Reshaping an antibody Fv against bacterial hemerythrin

The target was a bacterial hemerythrin, with this sequence: MASLVWSDDFATKVFEIDVQHKTLFTMVNELDHAMQHGKGKQFLGKLLSDLVHYTKSHFETEERFMREHGYPGYDEHKEKHDKMTRKVLDVQKEFESGNAHLTLGVMVFLQNWLTEHILKTDLRFGQFLGRKDSPRQAAAG

The starting Fv, with its heavy chain (HC) and light chain (LC) each numbered sequentially, was: VH: QVQLQQSGTELVMPGASVKMSCKASGYTSTSDYIHWVKQRPGQGLEWIGSILFGSGVTSHNEKFKGKATLTVDESSSTAYMQLSSLTSEDSAVYFCSRRSPREPGMRYWGQGTSVTVSS VL: DIVLTQSPAILSVSPGERVSFSCRASQNVNKFLHWYQQRTNESPRLIIKYATTLESGIPSRFSGSGSGTDFTLSINSVESEDIADYYCQQGLSAPLTFGGGTKLELK

The two are predicted to dock like this:
Amino acid sequence: MASLVWSDDFATKVFEIDVQHKTLFTMVNELDHAMQHGKGKQFLGKLLSDLVHYTKSHFETEERFMREHGYPGYDEHKEKHDKMTRKVLDVQKEFESGNAHLTLGVMVFLQNWLTEHILKTDLRFGQFLGRKDSPRQAAAG
Amino acid sequence: QVQLQQSGTELVMPGASVKMSCKASGYTSTSDYIHWVKQRPGQGLEWIGSILFGSGVTSHNEKFKGKATLTVDESSSTAYMQLSSLTSEDSAVYFCSRRSPREPGMRYWGQGTSVTVSS
Amino acid sequence: DIVLTQSPAILSVSPGERVSFSCRASQNVNKFLHWYQQRTNESPRLIIKYATTLESGIPSRFSGSGSGTDFTLSINSVESEDIADYYCQQGLSAPLTFGGGTKLELK
């Protein structure tokens, strides 16, 4: 069983983001479980659609926080979000049209992208928000 | 207009369990958080944990893991909290609060459920 | 855990006075700091969200300022209905935490 298991290593320490990451883990695990137990196309399609919708909503939340708090890495982070959004939409379209099946390889890709994105990029944003010293106004200097 | 109605006062024996409810009316969203907050007599506020209304995903204050169990029933728009192995330290008013993920802060509060653990 | 330290524990003021409540966080919480009013035997009531934003329906005499670790709630002219306990709360990191509260009373 290649289930995602939450641990404190994934914690950005931003409550909103961490709850949403846990929700994404649950949704990916549910889709993987349904695929491994041979659920029908209609059921898998619903789970995939829910995952795609939630992923977009989650990215919008992170991007809003980044803009509201002046995160210097916003543009790079958004570009990664946009690329992943396009990829999951492509997976959904191919699945719904019957051109592709949900495979173990697709599920491994989703799991790896999610965990690596959190560990390599989202944690950095969390550290920015939680810094002890507040960003100073640009000083004459 | 969101209203949260909590279940009534509980007088219980040490070692027992109690399950209280928090029913939402007016507006229900699967993305909303239900937070639970403890207030002992004459003391401040302590966050117990939260649960997402639709998915059931929880976040707990470590102090309350094993003590408090959070659940939701989406069809009845009701969140539940069960407290187990009650002691006098659990005598308190317990509030539920509901919050949309897009709105910061605990905006909507129930009236509180008073729990008294008698000796 | 992020500790929120409120001071003073009690504020005694006359009606019409300006009053300020202090909340200091043990770690940077950016603007994820909220203020609540709780009158005797009532539920808490959100008054300031996100450090500075006044909640709908709250009188304009209330205001909030600060970011990072130091936050202030102010009432520019205290009225008798403002007698309550006031709590700050950080919403950035679990466990979510409240300050110990400041009691506002009239002289």

Every structure and outcome here was predicted by computer, and none was checked at the bench.

The first variant put LC S93Y in CDR-L3, and it was likely a better binder than the starting design. The serine had hydrogen-bonded to the backbone of target K13. The tyrosine lay against target V14 and L129 instead, while LC A94 formed a backbone hydrogen bond with K13. Covering that hydrophobic patch probably outweighed losses in CDR-L1, including the bond from LC N30 to target H69. We kept the mutation.

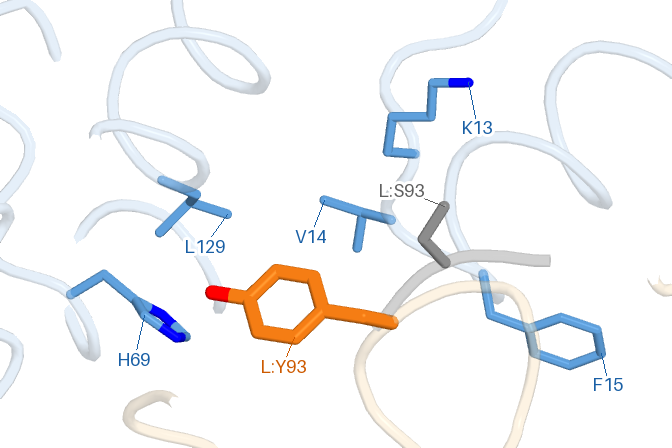
LC S93Y beside target K13, V14 and L129, with the old side chain gray, the new one orange and target residues blue. Dashes in these pictures mark polar contacts in a single prediction; only those that persist from model to model count as bonds in the text.

The modeled complex suggested that HC Y33F and H35D with LC L92F and Y93F greatly loosened binding relative to the best design so far. No reliable placement emerged for this variant. HC Y33F removed the hydroxyl that could bond to target E16, and HC H35D put an acid against target F15. Either could have been costly, but they were not tested separately. We dropped all four.

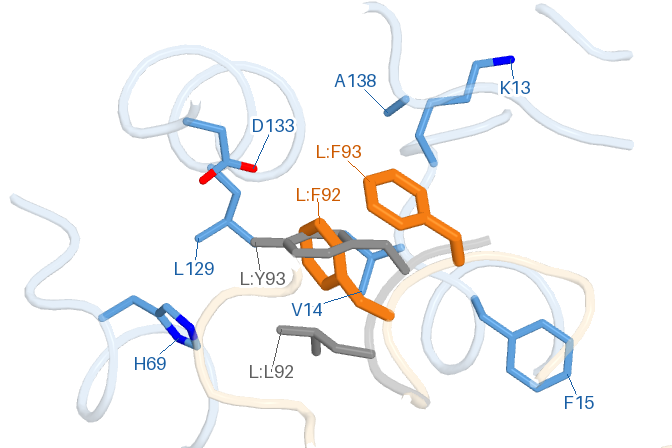
LC L92F and Y93F with target K13, V14, F15 and L129.

LC L92K alone was expected to raise affinity. Both leucine and lysine made the same backbone hydrogen bond to target F15, so the local contacts did not explain the gain. The Fv shifted, however: HC S31 and Y33 reached target Y54, and HC L52 met target T23, while HC Y33 left target F15 and E16. The benefit may have come from that reseating. The lysine stayed.

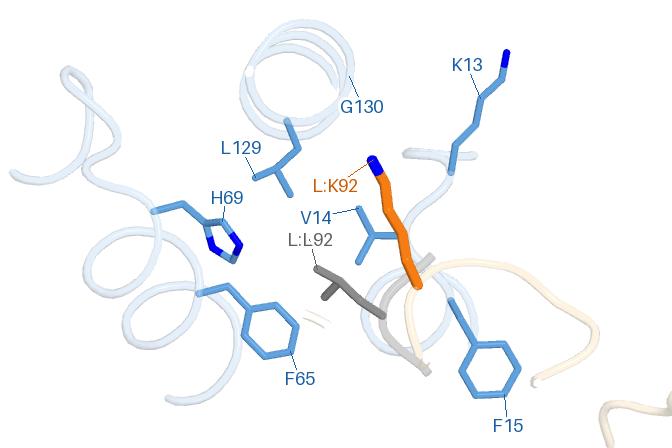
LC L92K near target V14, F15 and L129.

HC L52K, in CDR-H2, appeared neutral in the predictions. The leucine had rested on target T23, and the lysine retained that contact while extending to target Y54. Its long carbon chain could presumably stand in for leucine, but the extra reach brought no clear advantage, so we kept L52.

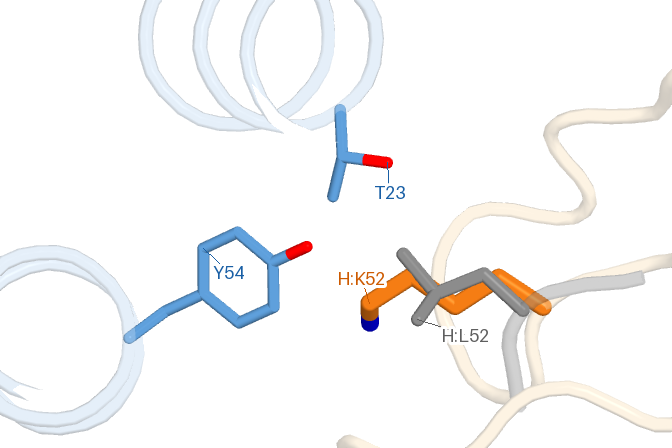
HC L52K with target T23 and Y54.

With HC S59I installed, the Fv was predicted to be an equivalent binder. This CDR-H2 serine had touched target F15, and isoleucine added target V19. Meanwhile HC Y33 lost its hydrogen bond to target Y54, perhaps offsetting the added hydrophobic contact. The serine remained.

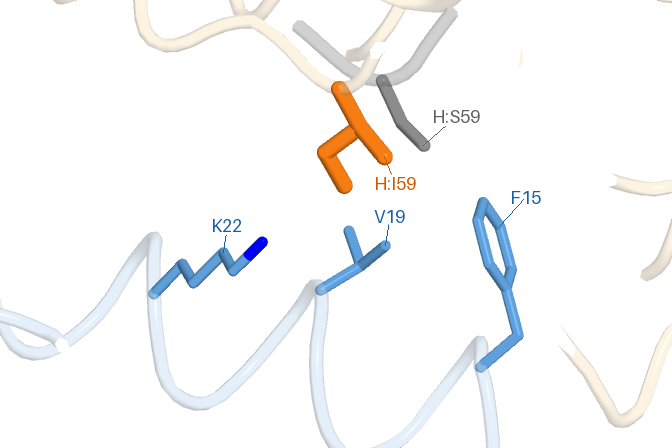
HC S59I with target F15, V19 and K22.

When the binder took on LC Y50N, in CDR-L2, its engagement with the target was likely enhanced. The tyrosine had spread across target R64, F65 and E68, whereas the smaller asparagine hydrogen-bonded to E68. Across the interface, HC Y33 exchanged its bond to target Y54 for bonds to target E16 and Q20. A compact polar residue seemed to suit this charged surface, and may have let the heavy chain settle better. This became the best design so far.

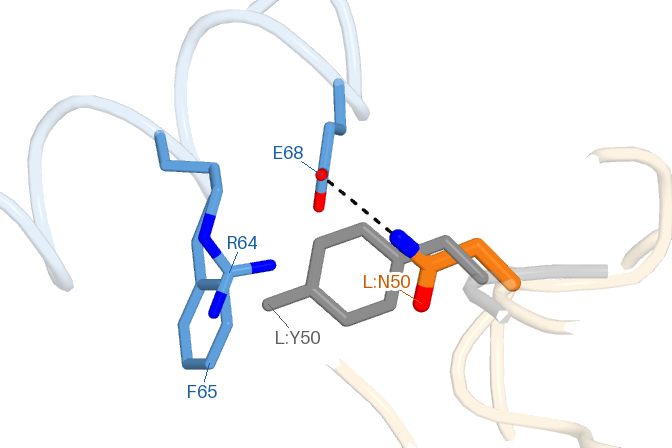
LC Y50N facing target R64, F65 and E68.

HC S59Y gave what was likely a poorer binder than the best design so far. Where serine had met only target F15, the ring also reached target V19 and K22, but LC N30 and S67 both lost hydrogen bonds to target D133. Since isoleucine had been tolerated here, the larger tyrosine may have pushed the Fv slightly out of position. We left it behind.

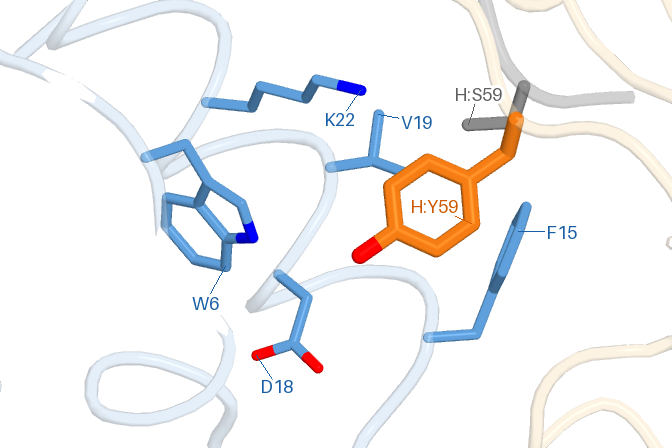
HC S59Y with target F15, V19 and K22.

The model suggested that LC L96G, in CDR-L3, loosened binding. The leucine had pressed against target F15, and glycine had no side chain to replace it. New contacts from HC L52 to target Y54 and LC S67 to target D133 did not make up the difference. Most likely the mutation left a gap beside the phenylalanine ring, and we retained the leucine.

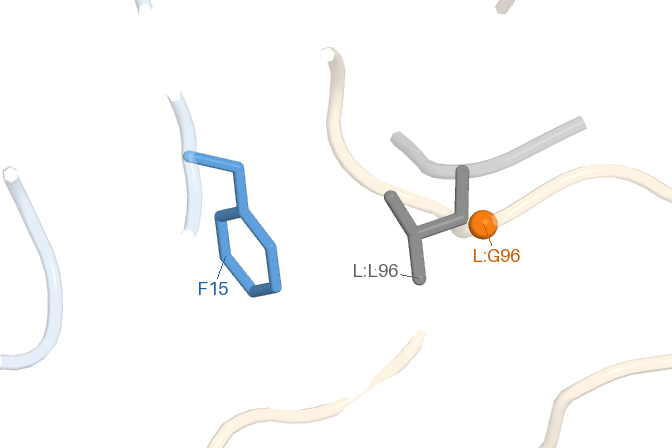
LC L96G beside target F15.

HC S31R, in CDR-H1, was expected to leave affinity intact. Serine and arginine both leaned on target Y54, and the added length and charge found no new partner. We stayed with serine.

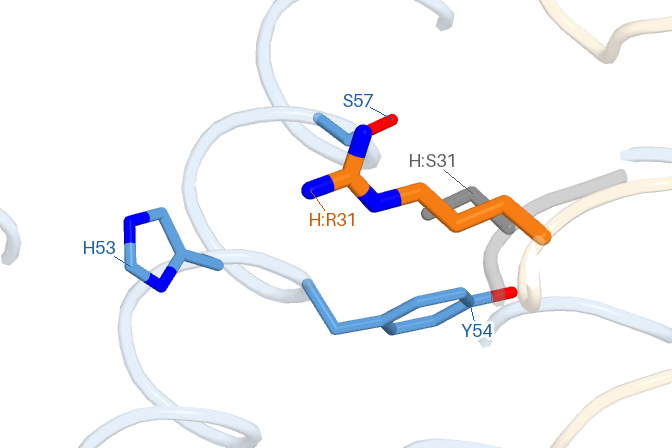
HC S31R near target H53, Y54 and S57.

HC V57N and E103Y, combined with LC N50Y and K92V, appeared in the predictions to compromise binding severely. The complex could not be modeled with confidence. HC V57 had offered a nonpolar surface to target T23 and T26, while HC E103 had only grazed target R64. The set also reversed the favorable change at LC 50 and replaced the lysine at LC 92, but no single culprit could be identified. None was carried forward.

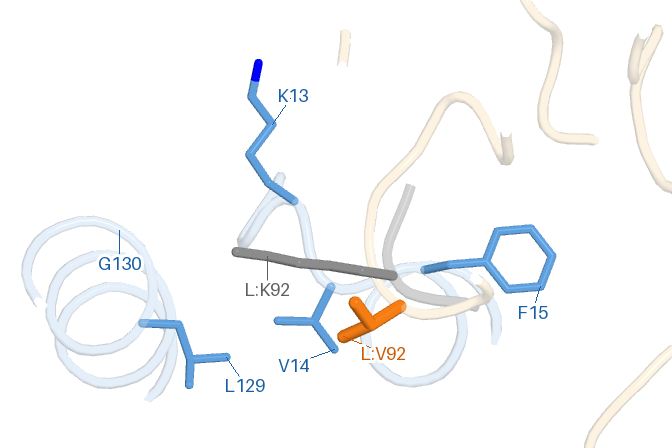
LC K92V with target V14, F15 and L129.

With HC Y33K and V57I and LC G91L and L96Q installed, the Fv was predicted to be a far inferior binder. Again its position on the target was uncertain. The set removed the tyrosine that bonded to target E16 and Q20. It also added bulk at LC 91 and polarity at LC 96, both next to target F15, so it plausibly spoiled the fit around that ring. We rejected the set.

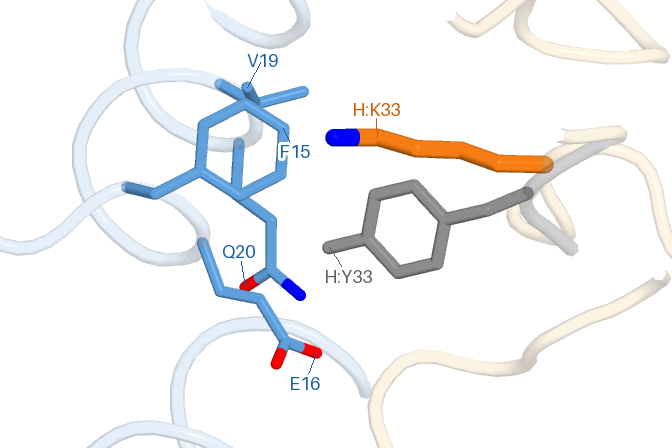
HC Y33K, laid onto the earlier design's pose, with target F15, E16, V19 and Q20.

When the binder took on HC R102K, in CDR-H3, its engagement was likely strengthened. The arginine had formed a salt bridge with target E60, whereas the lysine was linked to target R64 by a hydrogen bond involving the backbone. That exchange did not obviously explain a gain, although the slimmer lysine may have been easier to accommodate near the target's arginine. We adopted it.

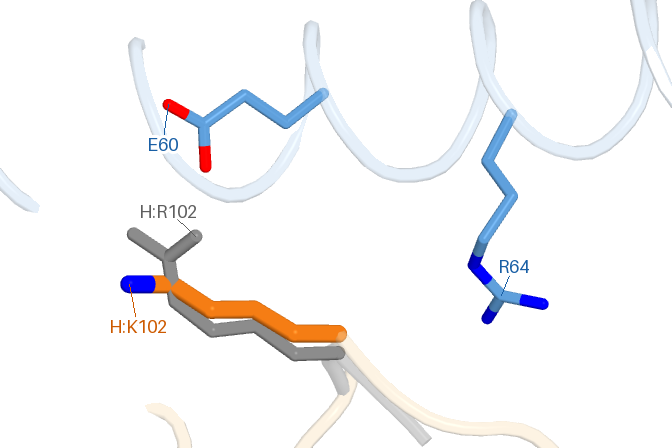
HC R102K with target E60 and R64.

HC L52R, S59G, P101L and E103L together made what was likely a much poorer binder. In the heavy chain, R52 kept target T23 but lost V19, G59 gave up target F15, and L103 made no lasting contact. HC L101 reached target Q20, Y54 and S57, but without the backbone hydrogen bond that proline had made with target R64. HC Y33 also lost its bond to target Q20. These losses probably outweighed the new packing, and we discarded the group.

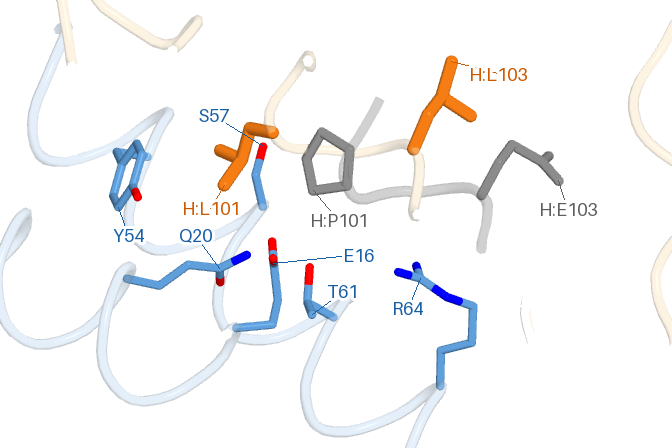
HC P101L and E103L with target Q20, Y54, S57 and R64.

The modeled complex suggested that HC S31F, L52V, G54I and E103D tightened binding. HC F31 covered target H53, Y54 and S57, where serine had reached only Y54. HC I54 met target M27, D50 and Y54, where glycine had made no consistent contact. The shorter HC V52 merely brushed target V19, T23 and Y54, and HC D103 stayed marginal to target R64, as glutamate had been.

Nearby, HC S55 gained a hydrogen bond to target T23, while HC K102 lost its bond to target R64. Fuller hydrophobic coverage around target Y54 was the likeliest explanation, though no mutation could be credited individually. All four went into the best design so far.

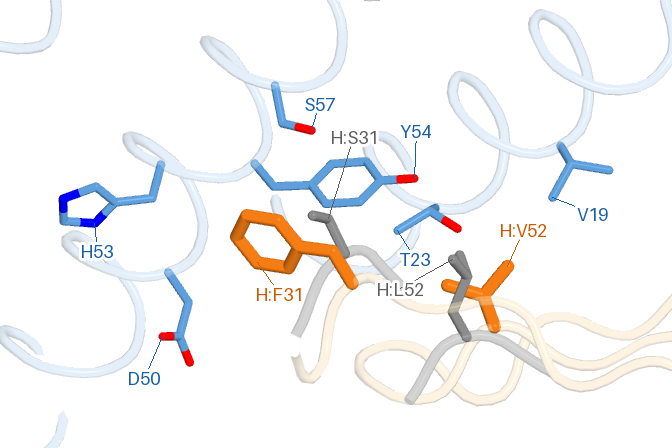
HC S31F and L52V with target V19, T23, H53, Y54 and S57.

LC N28V, in CDR-L1, was expected to leave affinity about where it was. The asparagine had hydrogen-bonded to the backbone of target L129 and K132, and valine rested against target D133 instead. Those bonds, probably exposed to water at the rim, seemed replaceable. We kept the asparagine.

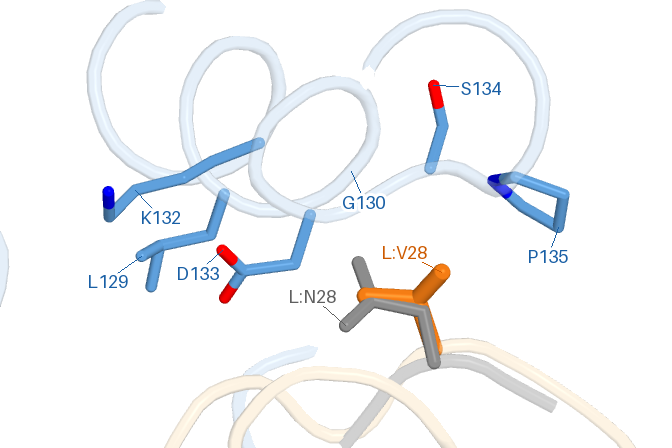
LC N28V near target L129, K132 and D133.

HC D103A with LC N30Y, K92V and A94F appeared, by prediction, to compromise binding badly. LC Y30 still touched target L129 but lost asparagine's bond to its backbone and the contact with target H69. LC V92 and F94 preserved the contacts with target F15, and HC A103 lost a faint one with target R64. The Fv shifted, and LC N28 and K31 lost hydrogen bonds too. The two added rings may have dislodged CDR-L1, though neither was tested alone. We kept none of these.

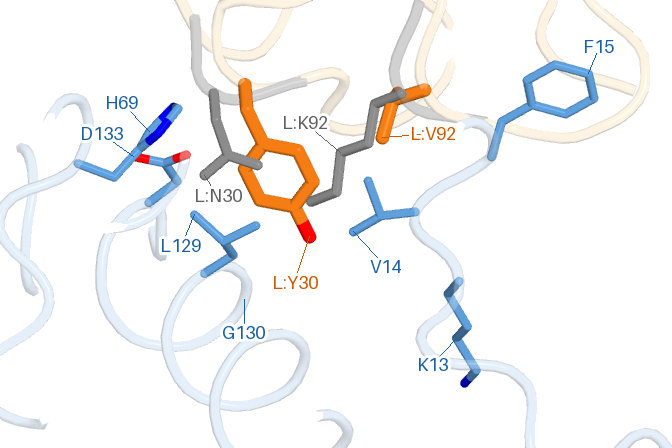
LC N30Y and K92V with target F15, H69, L129 and D133.

With LC K92I installed, the Fv was predicted to be an equivalent binder. Isoleucine kept the backbone bond to target F15 and added contact with target L129. Elsewhere, LC F32, S67 and A94 lost contacts with target V14, D133 and F15, respectively. A positive charge therefore seemed unnecessary at this position, but without a gain we retained lysine.

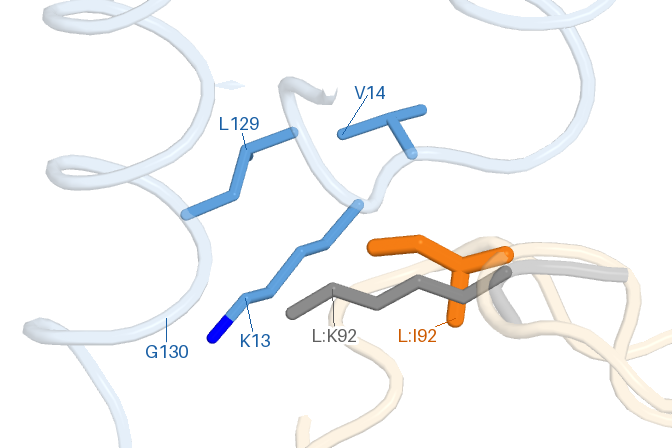
LC K92I with target V14, L129 and G130.

The best design overall carried HC S31F, L52V, G54I, R102K and E103D, with LC Y50N, L92K and S93Y. It had a confidently modeled interface and was predicted to bind far better than the start.

Its sequence was: VH: QVQLQQSGTELVMPGASVKMSCKASGYTSTFDYIHWVKQRPGQGLEWIGSIVFISGVTSHNEKFKGKATLTVDESSSTAYMQLSSLTSEDSAVYFCSRRSPKDPGMRYWGQGTSVTVSS VL: DIVLTQSPAILSVSPGERVSFSCRASQNVNKFLHWYQQRTNESPRLIIKNATTLESGIPSRFSGSGSGTDFTLSINSVESEDIADYYCQQGKYAPLTFGGGTKLELK

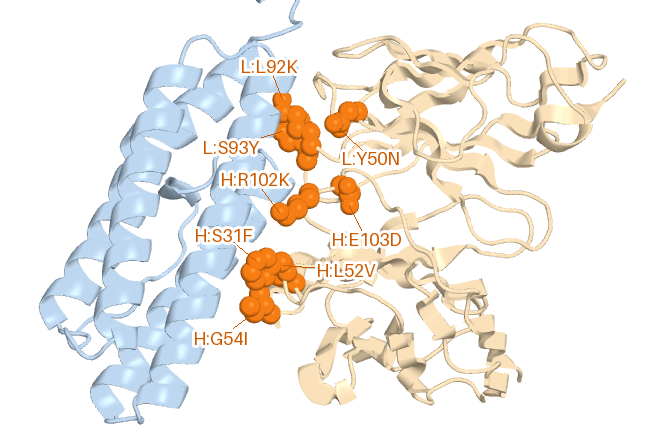
The whole final complex, with the target pale blue, the binder pale orange and side chains that differ from the start as orange spheres.

So what did this target want? The predictions favored a snug enclosure for target F15, formed by HC W47 and S59 and LC A94 and L96, with a backbone hydrogen bond from LC 92, where lysine and isoleucine both served. Next to it, HC Y33 bonded to target E16 and Q20, and HC R99 supplied a salt bridge to E16.

On one flank, the predictions favored aromatic and branched hydrophobic side chains around target Y54, supplied by HC F31 and I54 as part of a combined change, with HC S55 and V57 against target T23. On the other, LC F32 covered target V14, F65, H69 and L129, and LC N30 bonded to the backbone of L129. Tyrosine was preferred to serine at LC 93, although it ended up against target K13. Along the charged helix, the preferences were a small polar residue at LC 50, facing target E68, and lysine over arginine at HC 102.

The things to avoid, by these predictions, were stripping the side chain from LC 96, placing a bulky tyrosine at HC 59, and making combined changes that disturbed HC Y33 or the CDR-L1 hydrogen bonds. A side chain that touched more of the target was not enough if the rest of the Fv lost its hold.